Designing a minibinder against bacterial chorismate mutase

The target, chorismate mutase, has this sequence: MEKVWVRGIRGAVTVSENSKSAICEATKELLLAIVRENEISPEDIISIIFSATPDLNAAFPAEAARQLGWLTVPLLCTTEIPVPGALEKCIRVLVHAYTSRKQEEVRHVYLREAVRLRPDLVSKDHSESG

The starting design, an 84-residue minibinder, has this one: HSGIYALLSPEERFHARKDLRRAQKDFVLANYKEYEAGGGSSEEIAQRMFEAFVGLPVAEPFKKIFTREELKELFFFVFYVETN

In silico complex, binder last:
């Protein structure tokens, strides 16, 4: 029986416009990709932390997890640090979950224009983006 | 290790849930097109597939570990993930 770890899973997605529907649809797409690629279910999730860039304030990204029916997963939304020149209209997530995967086997997920945030160009302390 | 987990530790329940998720995924991927062809909403299709899954021999060990509602909740999650 493989050992179970707590791991952090990073993700990001860009949103087409500042509307509730666009924010929730993009966030659901990201969350589904994360659970699919990492083979986890809501009962394995300890928490999800969301950040949204300041130009995305029409809804809480965490509403997407509630729309998926993940009603027992602890959620927190934050505003992303508005560094000049940073990617706009971007939702980032940090998922903490139980998994038997090693740190380097965790699948971090970057969708749409957020693929620009993948750290695979330096191959340091994370898996290559998939 | 078998696939039957009675009086399970949290780690043992994690592995049982992982095994259940895999069995449900395999069932959904193998059978979805036939059930979709029978018509109905996604929820109606998922319900019919769930009823079929729980009647299979592969589901029997998990019935000793998980309640029917737990089996259904995970099945609907797996169905939604695999069909979207």
């Amino acid at each position: 029986m493989e050992k179970v770890w707590v791991r952090g899973i990073r993700g990001a997605v860009t949103v087409s416009e500042n509307s509730k529907s666009a924010i929730c649809e993009a966030t659901k797409e990201l969350l589904l990709a994360i659970v699919r690629e990492n083979e986890i279910s809501p009962e394995d999730i300890i928490s999800i932390i969301f950040s949204a860039t300041p130009d995305l304030n029409a809804a809480f990204p965490a509403e997407a997890a509630r729309q998926l029916g993940w009603l027992t997963v602890p959620l927190l939304c934050t505003t992303e640090i508005p560094v000049p020149g940073a990617l706009e209209k971007c939702i980032r997530v940090l998922v903490h979950a139980y998994t038997s995967r090693k740190q380097e086997e965790v699948r971090h997920v970057y969708l749409r224009e957020a693929v620009r945030l993948r750290p695979d160009l330096v191959s340091k302390d994370h898996s290559e983006s998939g | 290790h078998s696939g039957i987990y009675a009086l399970l530790s949290p780690e043992e329940r994690f592995h049982a849930r992982k095994d259940l998720r895999r069995a449900q995924k395999d069932f959904v991927l193998a059978n979805y097109k036939e059930y979709e062809a029978g018509g109905g909403s996604s929820e109606e299709i998922a319900q019919r597939m769930f009823e079929a899954f729980v009647g299979l021999p592969v589901a029997e060990p998990f019935k000793k570990i998980f309640t029917r509602e737990e089996l259904k909740e995970l099945f609907f999650f797996v169905f939604y993930v695999e069909t979207n």

The site on the target includes the N-terminal residues M1, E2 and V4, the nearby Y98 to S100, an acidic stretch from E39 to D44, and a largely nonpolar patch around L32, V35, L68 and W70, bordered by R36. The binder meets it with helices 1 and 4. All structures and binding effects here are computed estimates that experiments would have to confirm.

1. We begin with Y to W at position 80, in binder helix 4, where the tyrosine rests against the target's L32 and L68. The predicted effect is negative. Tryptophan finds no lasting contact, perhaps because its larger ring fits poorly against these leucines. We keep the starting design.

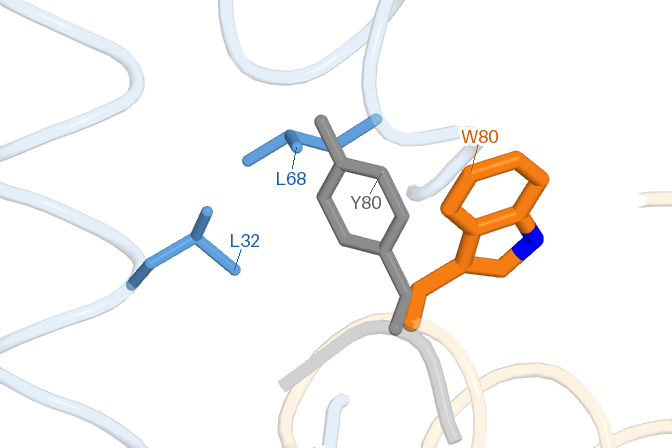
Y to W at position 80 beside target L32 and L68, with the old side chain gray, the new one orange and target residues blue. In every panel, a dashed line is a polar contact in that particular model; some don't hold up in repeat predictions, and the text doesn't count them.

2. Next door is V to Y at position 81, where the valine touches the target's R36. Predicted affinity decreases sharply, and the binder has no reliable placement on the target. A plausible explanation is that a long aromatic side chain overfills the space.

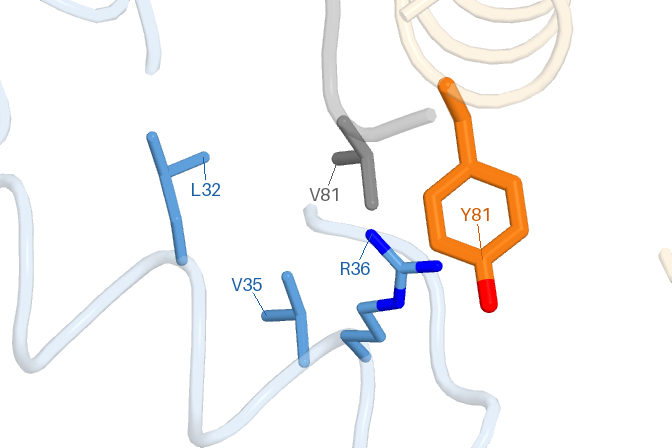
V to Y at position 81, with target L32, V35 and R36.

3. This candidate combines R to H at position 17, in helix 1, with F to Q at position 77, in helix 4. The arginine lies against target E43 and forms a salt bridge with D44, while the phenylalanine nestles among target V35, I40, S41, P42 and W70. The pair is predicted to weaken binding greatly. No dependable complex emerges, and the loss of either the charge or the hydrophobic ring could be responsible.

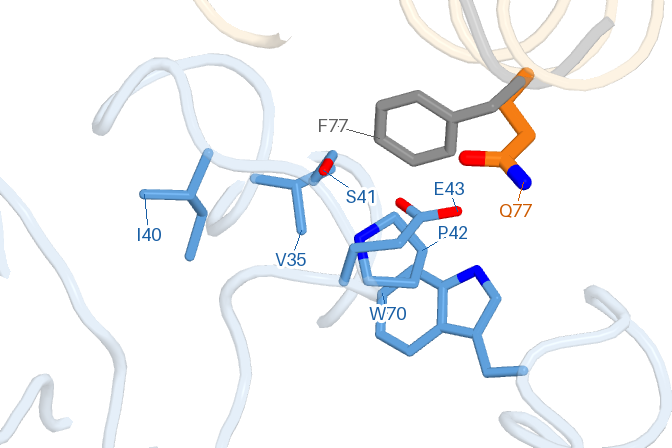
F to Q at position 77, with target V35, I40, S41, P42, E43 and W70.

4. Now take Y to H at position 80, again replacing the ring that meets target L32 and L68. The candidate ranks lower. Histidine only grazes L32, and its small, polar ring is probably a poor partner for leucines.

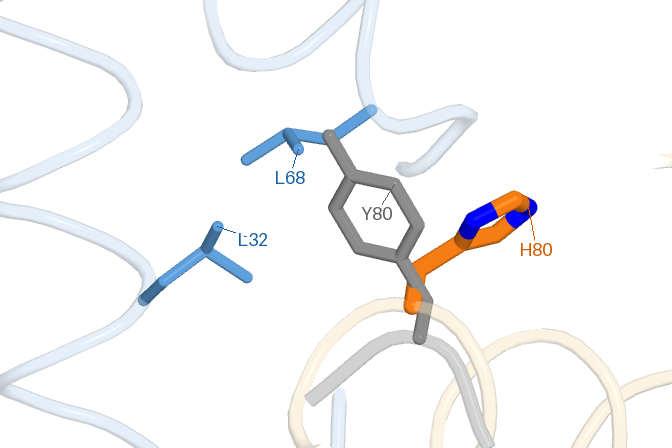
Y to H at position 80, with target L32 and L68.

5. In helix 1 we have F to Y at position 14, whose ring sits against target V4, D44, Y98 and T99. Predicted affinity is essentially unchanged. Tyrosine keeps those neighbors and adds a hydrogen bond to the backbone of target S100, but binder R21 loses its bonds to target S41 and D44 while finding other partners. The gains and losses may cancel, and phenylalanine stays.

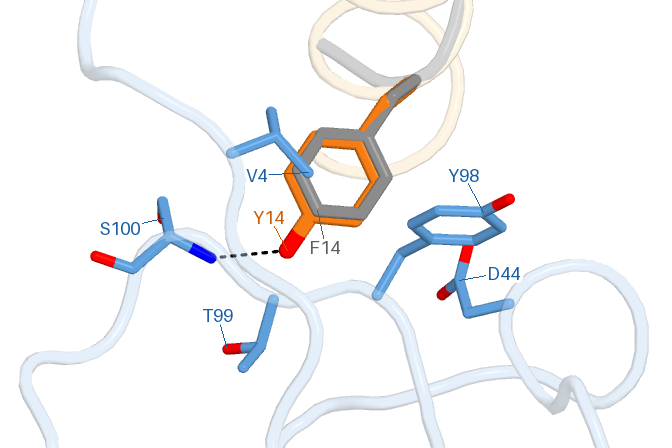
F to Y at position 14, with target V4, D44, Y98, T99 and S100.

6. A turn earlier comes E to V at position 11, where the glutamate touches target V4. The predicted effect is neutral. Valine leans on target M1 instead, suggesting that this position is peripheral, and the mutation is not kept.

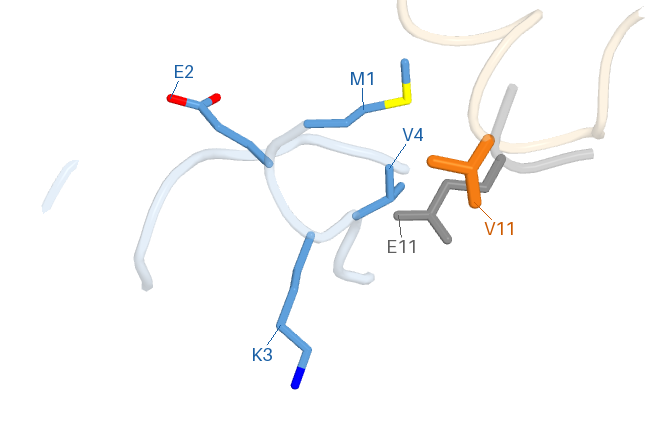
E to V at position 11, with target M1, E2, K3 and V4.

7. Consider H to K at position 15. The histidine lies along target M1, E2 and V4 and hydrogen-bonds to the backbone of E2. This mutation is predicted to weaken binding. Lysine merely brushes E2, so a positive charge near that glutamate apparently cannot replace a well-seated ring and its hydrogen bond.

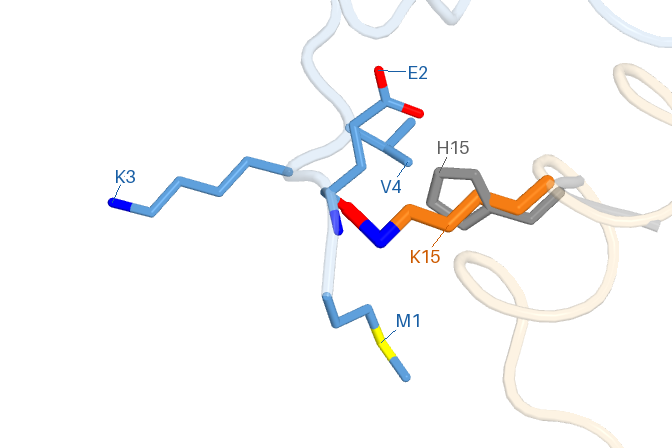
H to K at position 15, with target M1, E2, K3 and V4.

8. Here R to H at position 17 accompanies R to K at position 21. Both arginines form salt bridges with target D44; binder R17 also touches target E43, and binder R21 meets target I40 and hydrogen-bonds to S41 and the backbone of E39. Predicted affinity is much lower. The histidine hydrogen-bonds to E43 and the lysine keeps the E39 bond, but neither pairs with D44. Leaving that aspartate without its partners is a likely cost, though we cannot divide it between the mutations.

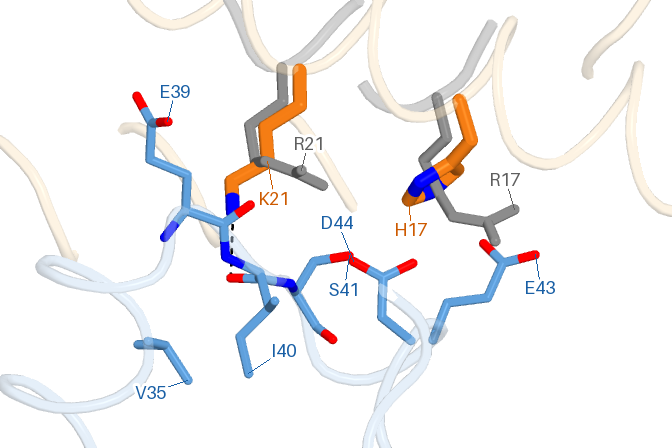
R to K at position 21 and R to H at position 17, with target V35, E39, I40, S41, E43 and D44.

9. We turn to R to M at position 21 together with L to R at position 74. The original arginine engages target E39, I40, S41 and D44, whereas the leucine, in helix 4, hardly reaches target S41. The predicted effect is positive. Methionine lies against E39, I40 and S41, and the new R74 forms a salt bridge with target E43. Binder E73 no longer sits close to the like charge of E43, and binder K25 now pairs with target E39. Better charge matching probably helps, although this candidate alone cannot separate the mutations. Both are carried into the best design so far.

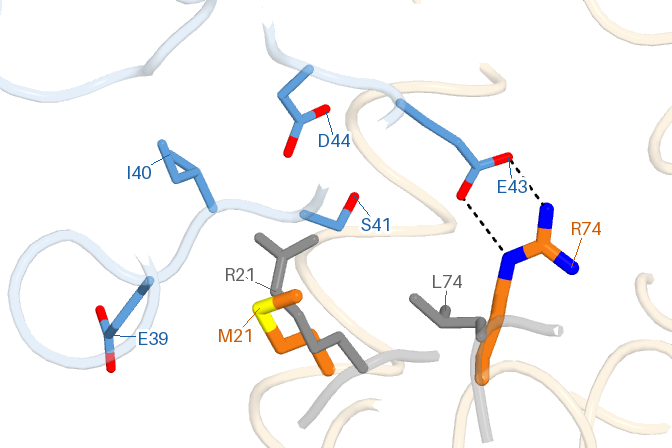
R to M at position 21 and L to R at position 74, with target E39, I40, S41, E43 and D44.

10. On that background come E to L at position 11 and V to P at position 81. The glutamate now has no persistent partner, while the valine touches target V35 and R36 and hydrogen-bonds to R36 through its backbone. This candidate ranks far lower, and its position on the target is uncertain. Proline tends to disrupt helices, making it the natural suspect, but it is not tested alone.

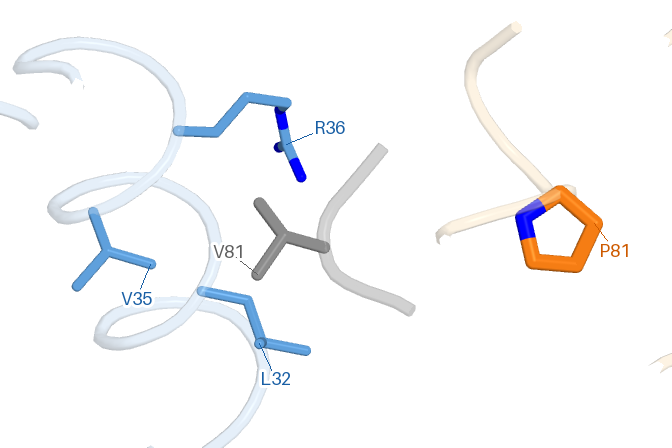
V to P at position 81, laid onto the earlier design's pose, with target L32, V35 and R36.

11. Next is V to I at position 81, replacing the same valine beside target V35 and R36. Predicted affinity holds about level. Isoleucine keeps the V35 contact and the backbone hydrogen bond to R36, so a similar branched side chain seems to fit without adding anything. Valine stays.

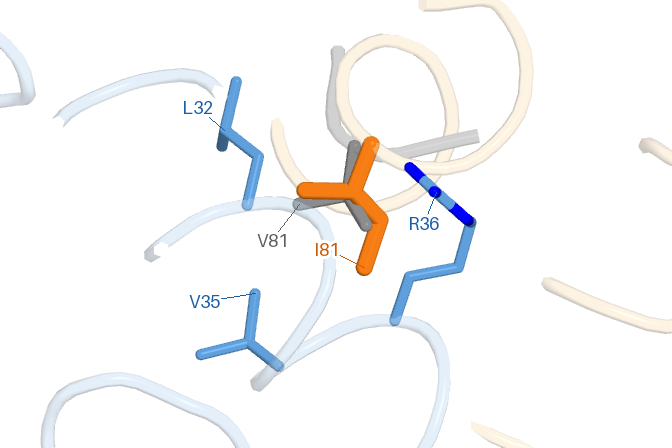
V to I at position 81, with target L32, V35 and R36.

12. Now comes M to R at position 21, where methionine rests on target E39, I40 and S41. Predicted affinity increases. Arginine still lies along E39 and I40, and it hydrogen-bonds to S41 and to the backbones of target V35 and I40. Its guanidinium group offers donors that methionine lacks, which likely explains the gain. This becomes the best design so far. With position 21 restored, only R74 differs from the start, so the predicted gain over the start belongs to that mutation.

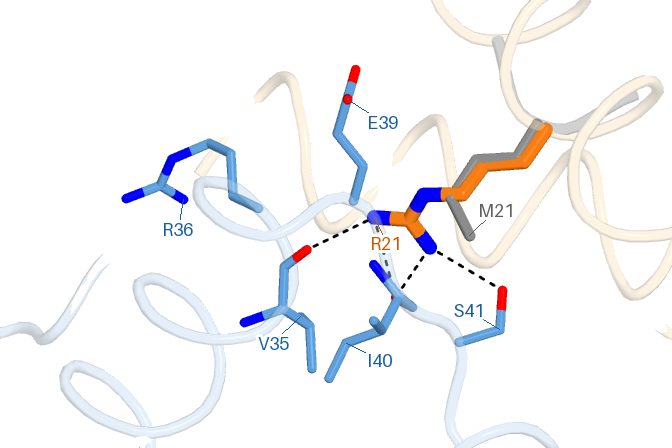
M to R at position 21, with target V35, R36, E39, I40 and S41.

13. Near the binder's C-terminus we have E to Y at position 82, where glutamate touches target R36. The candidate ranks about the same and is set aside. Tyrosine also touches R36 and hydrogen-bonds to its backbone, another added bond that brings no clear predicted benefit.

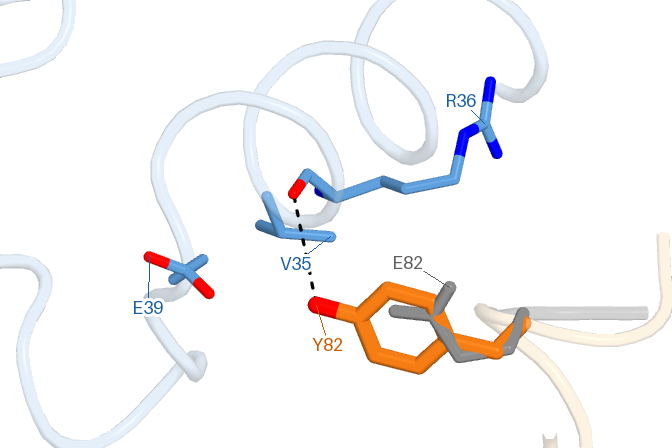
E to Y at position 82, with target V35, R36 and E39.

14. Back in helix 1 is K to I at position 18, whose lysine forms a salt bridge with target E2. Here predicted affinity is lower. Isoleucine makes only glancing contact with target E39, and the lost charge pair is the simplest explanation.

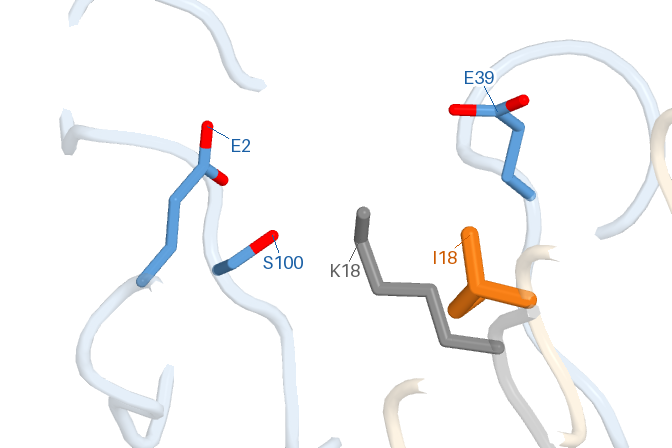
K to I at position 18, with target E2, E39 and S100.

15. This candidate joins R to A at position 17 with E to K at position 82. The arginine touches target E43 and pairs with D44, and the glutamate lies beside target R36. The predicted effect is strongly negative, with no trustworthy binding arrangement. Alanine cannot make the salt bridge, and lysine may be repelled by R36; either or both could matter.

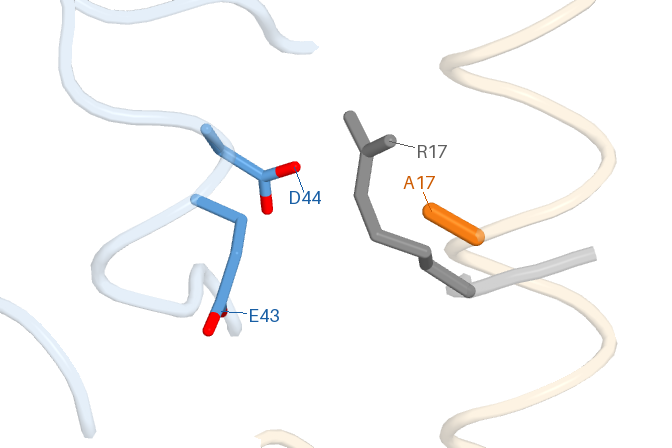
R to A at position 17, with target E43 and D44.

16. We return to the tyrosine against target L32 and L68, with Y to L at position 80. Predicted affinity scarcely moves, and tyrosine stays. Leucine gives up L68 but holds on to L32. Since tryptophan and histidine both lose a firm hold on L32, a well-fitting nonpolar contact there may matter more than aromaticity.

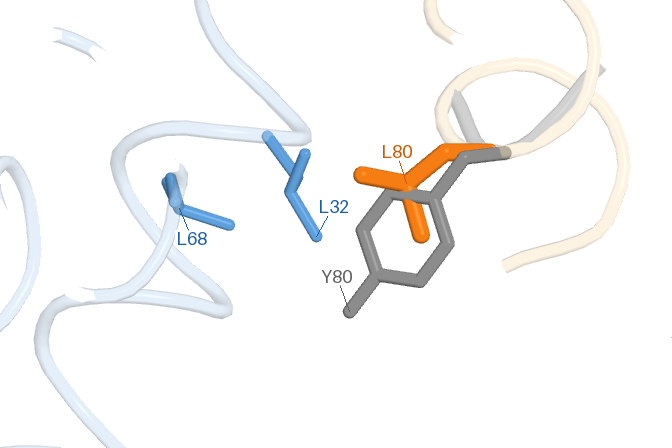
Y to L at position 80, with target L32 and L68.

17. Take S to N at position 2 together with R to L at position 74. The serine, in a loop, has no regular target contact, while the arginine pairs with target E43. Predicted affinity decreases steeply. Asparagine likewise stays clear of the target, and leucine just skims target S41. The E43 salt bridge disappears, as does the one between binder K25 and target E39. Position 74 is the likely cause, in keeping with the earlier comparison.

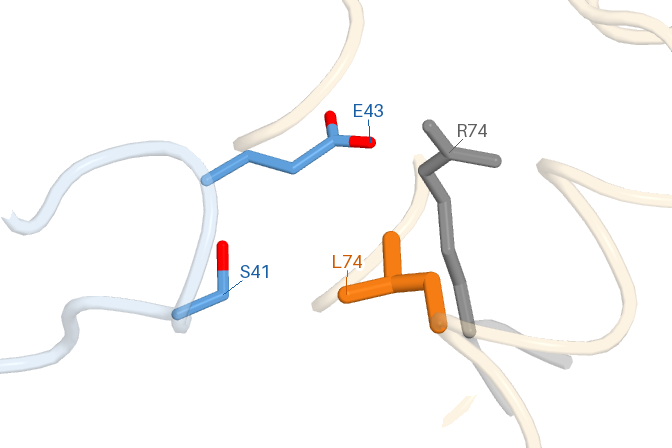
R to L at position 74, with target S41 and E43.

18. Further along helix 1 is K to Y at position 25, where lysine forms a salt bridge with target E39. This is predicted to weaken binding substantially. Tyrosine makes no sustained contact, and the other interactions remain, which points to the charge pair as important.

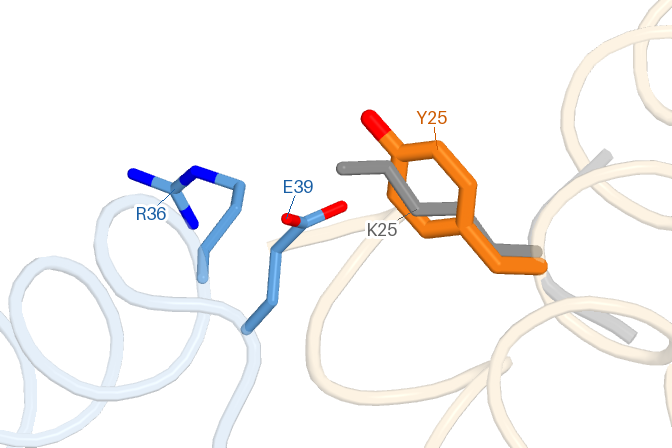
K to Y at position 25, with target R36 and E39.

19. Here we pair G to E at position 38 with E to Y at position 82. The binder's glycine, in helix 1, has no stable contact, and its glutamate touches target R36. The predicted effect is negligible. The new E38 finds no partner and tyrosine takes over the R36 contact, leaving the interface much as it was. Neither mutation is kept.

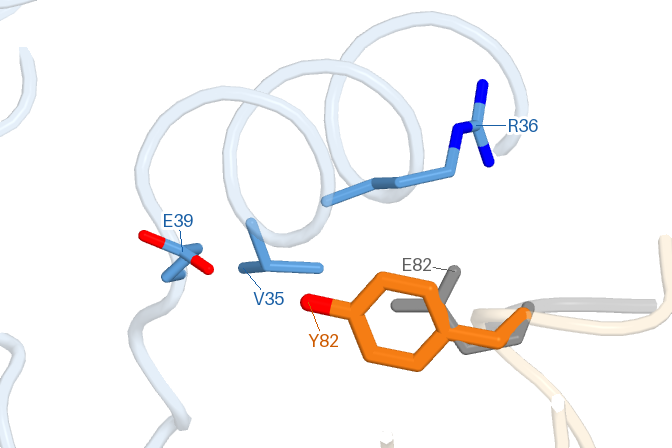
E to Y at position 82, with target V35, R36 and E39.

The best design overall is candidate 12, which differs from the start only by L to R at position 74. Its predicted affinity is higher than the starting design's, and its interface is modelled with confidence.

Its sequence is: HSGIYALLSPEERFHARKDLRRAQKDFVLANYKEYEAGGGSSEEIAQRMFEAFVGLPVAEPFKKIFTREELKERFFFVFYVETN

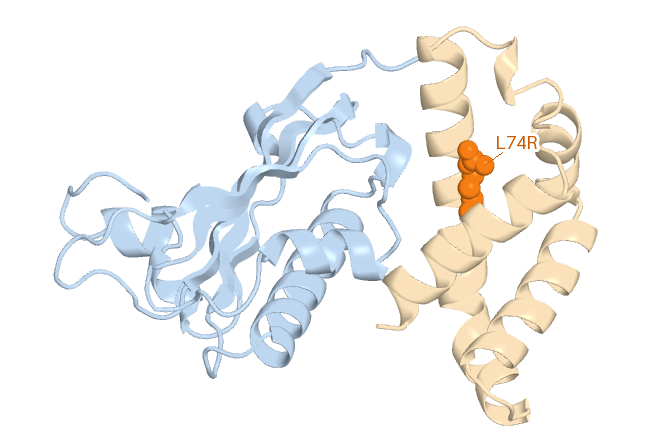
The whole final complex, with the target pale blue, the binder pale orange and the side chain that differs from the start as orange spheres.

So what does this target want? Above all, the predictions favor positive side chains facing its acidic residues: binder R74 at target E43, K25 at E39 and K18 at E2. Binder R17 pairs with target D44, though it is only ever changed alongside another residue, and binder R22 also reaches E39. At position 21 they favor arginine, which can hydrogen-bond to the target's backbone and S41, and at position 15 histidine over lysine.

Around these charges, the predictions favor nonpolar side chains that fit: phenylalanine or tyrosine at 14 against target V4, Y98 and T99, tyrosine or leucine at 80 against L32, and valine or isoleucine at 81 against V35. Binder F77 sits on target V35, S41 and P42, although its contribution is never isolated. Positions 11 and 82 appear more tolerant. The predictions argue against removing the positive charges, against tryptophan or histidine at 80, and against tyrosine, and probably proline, at 81.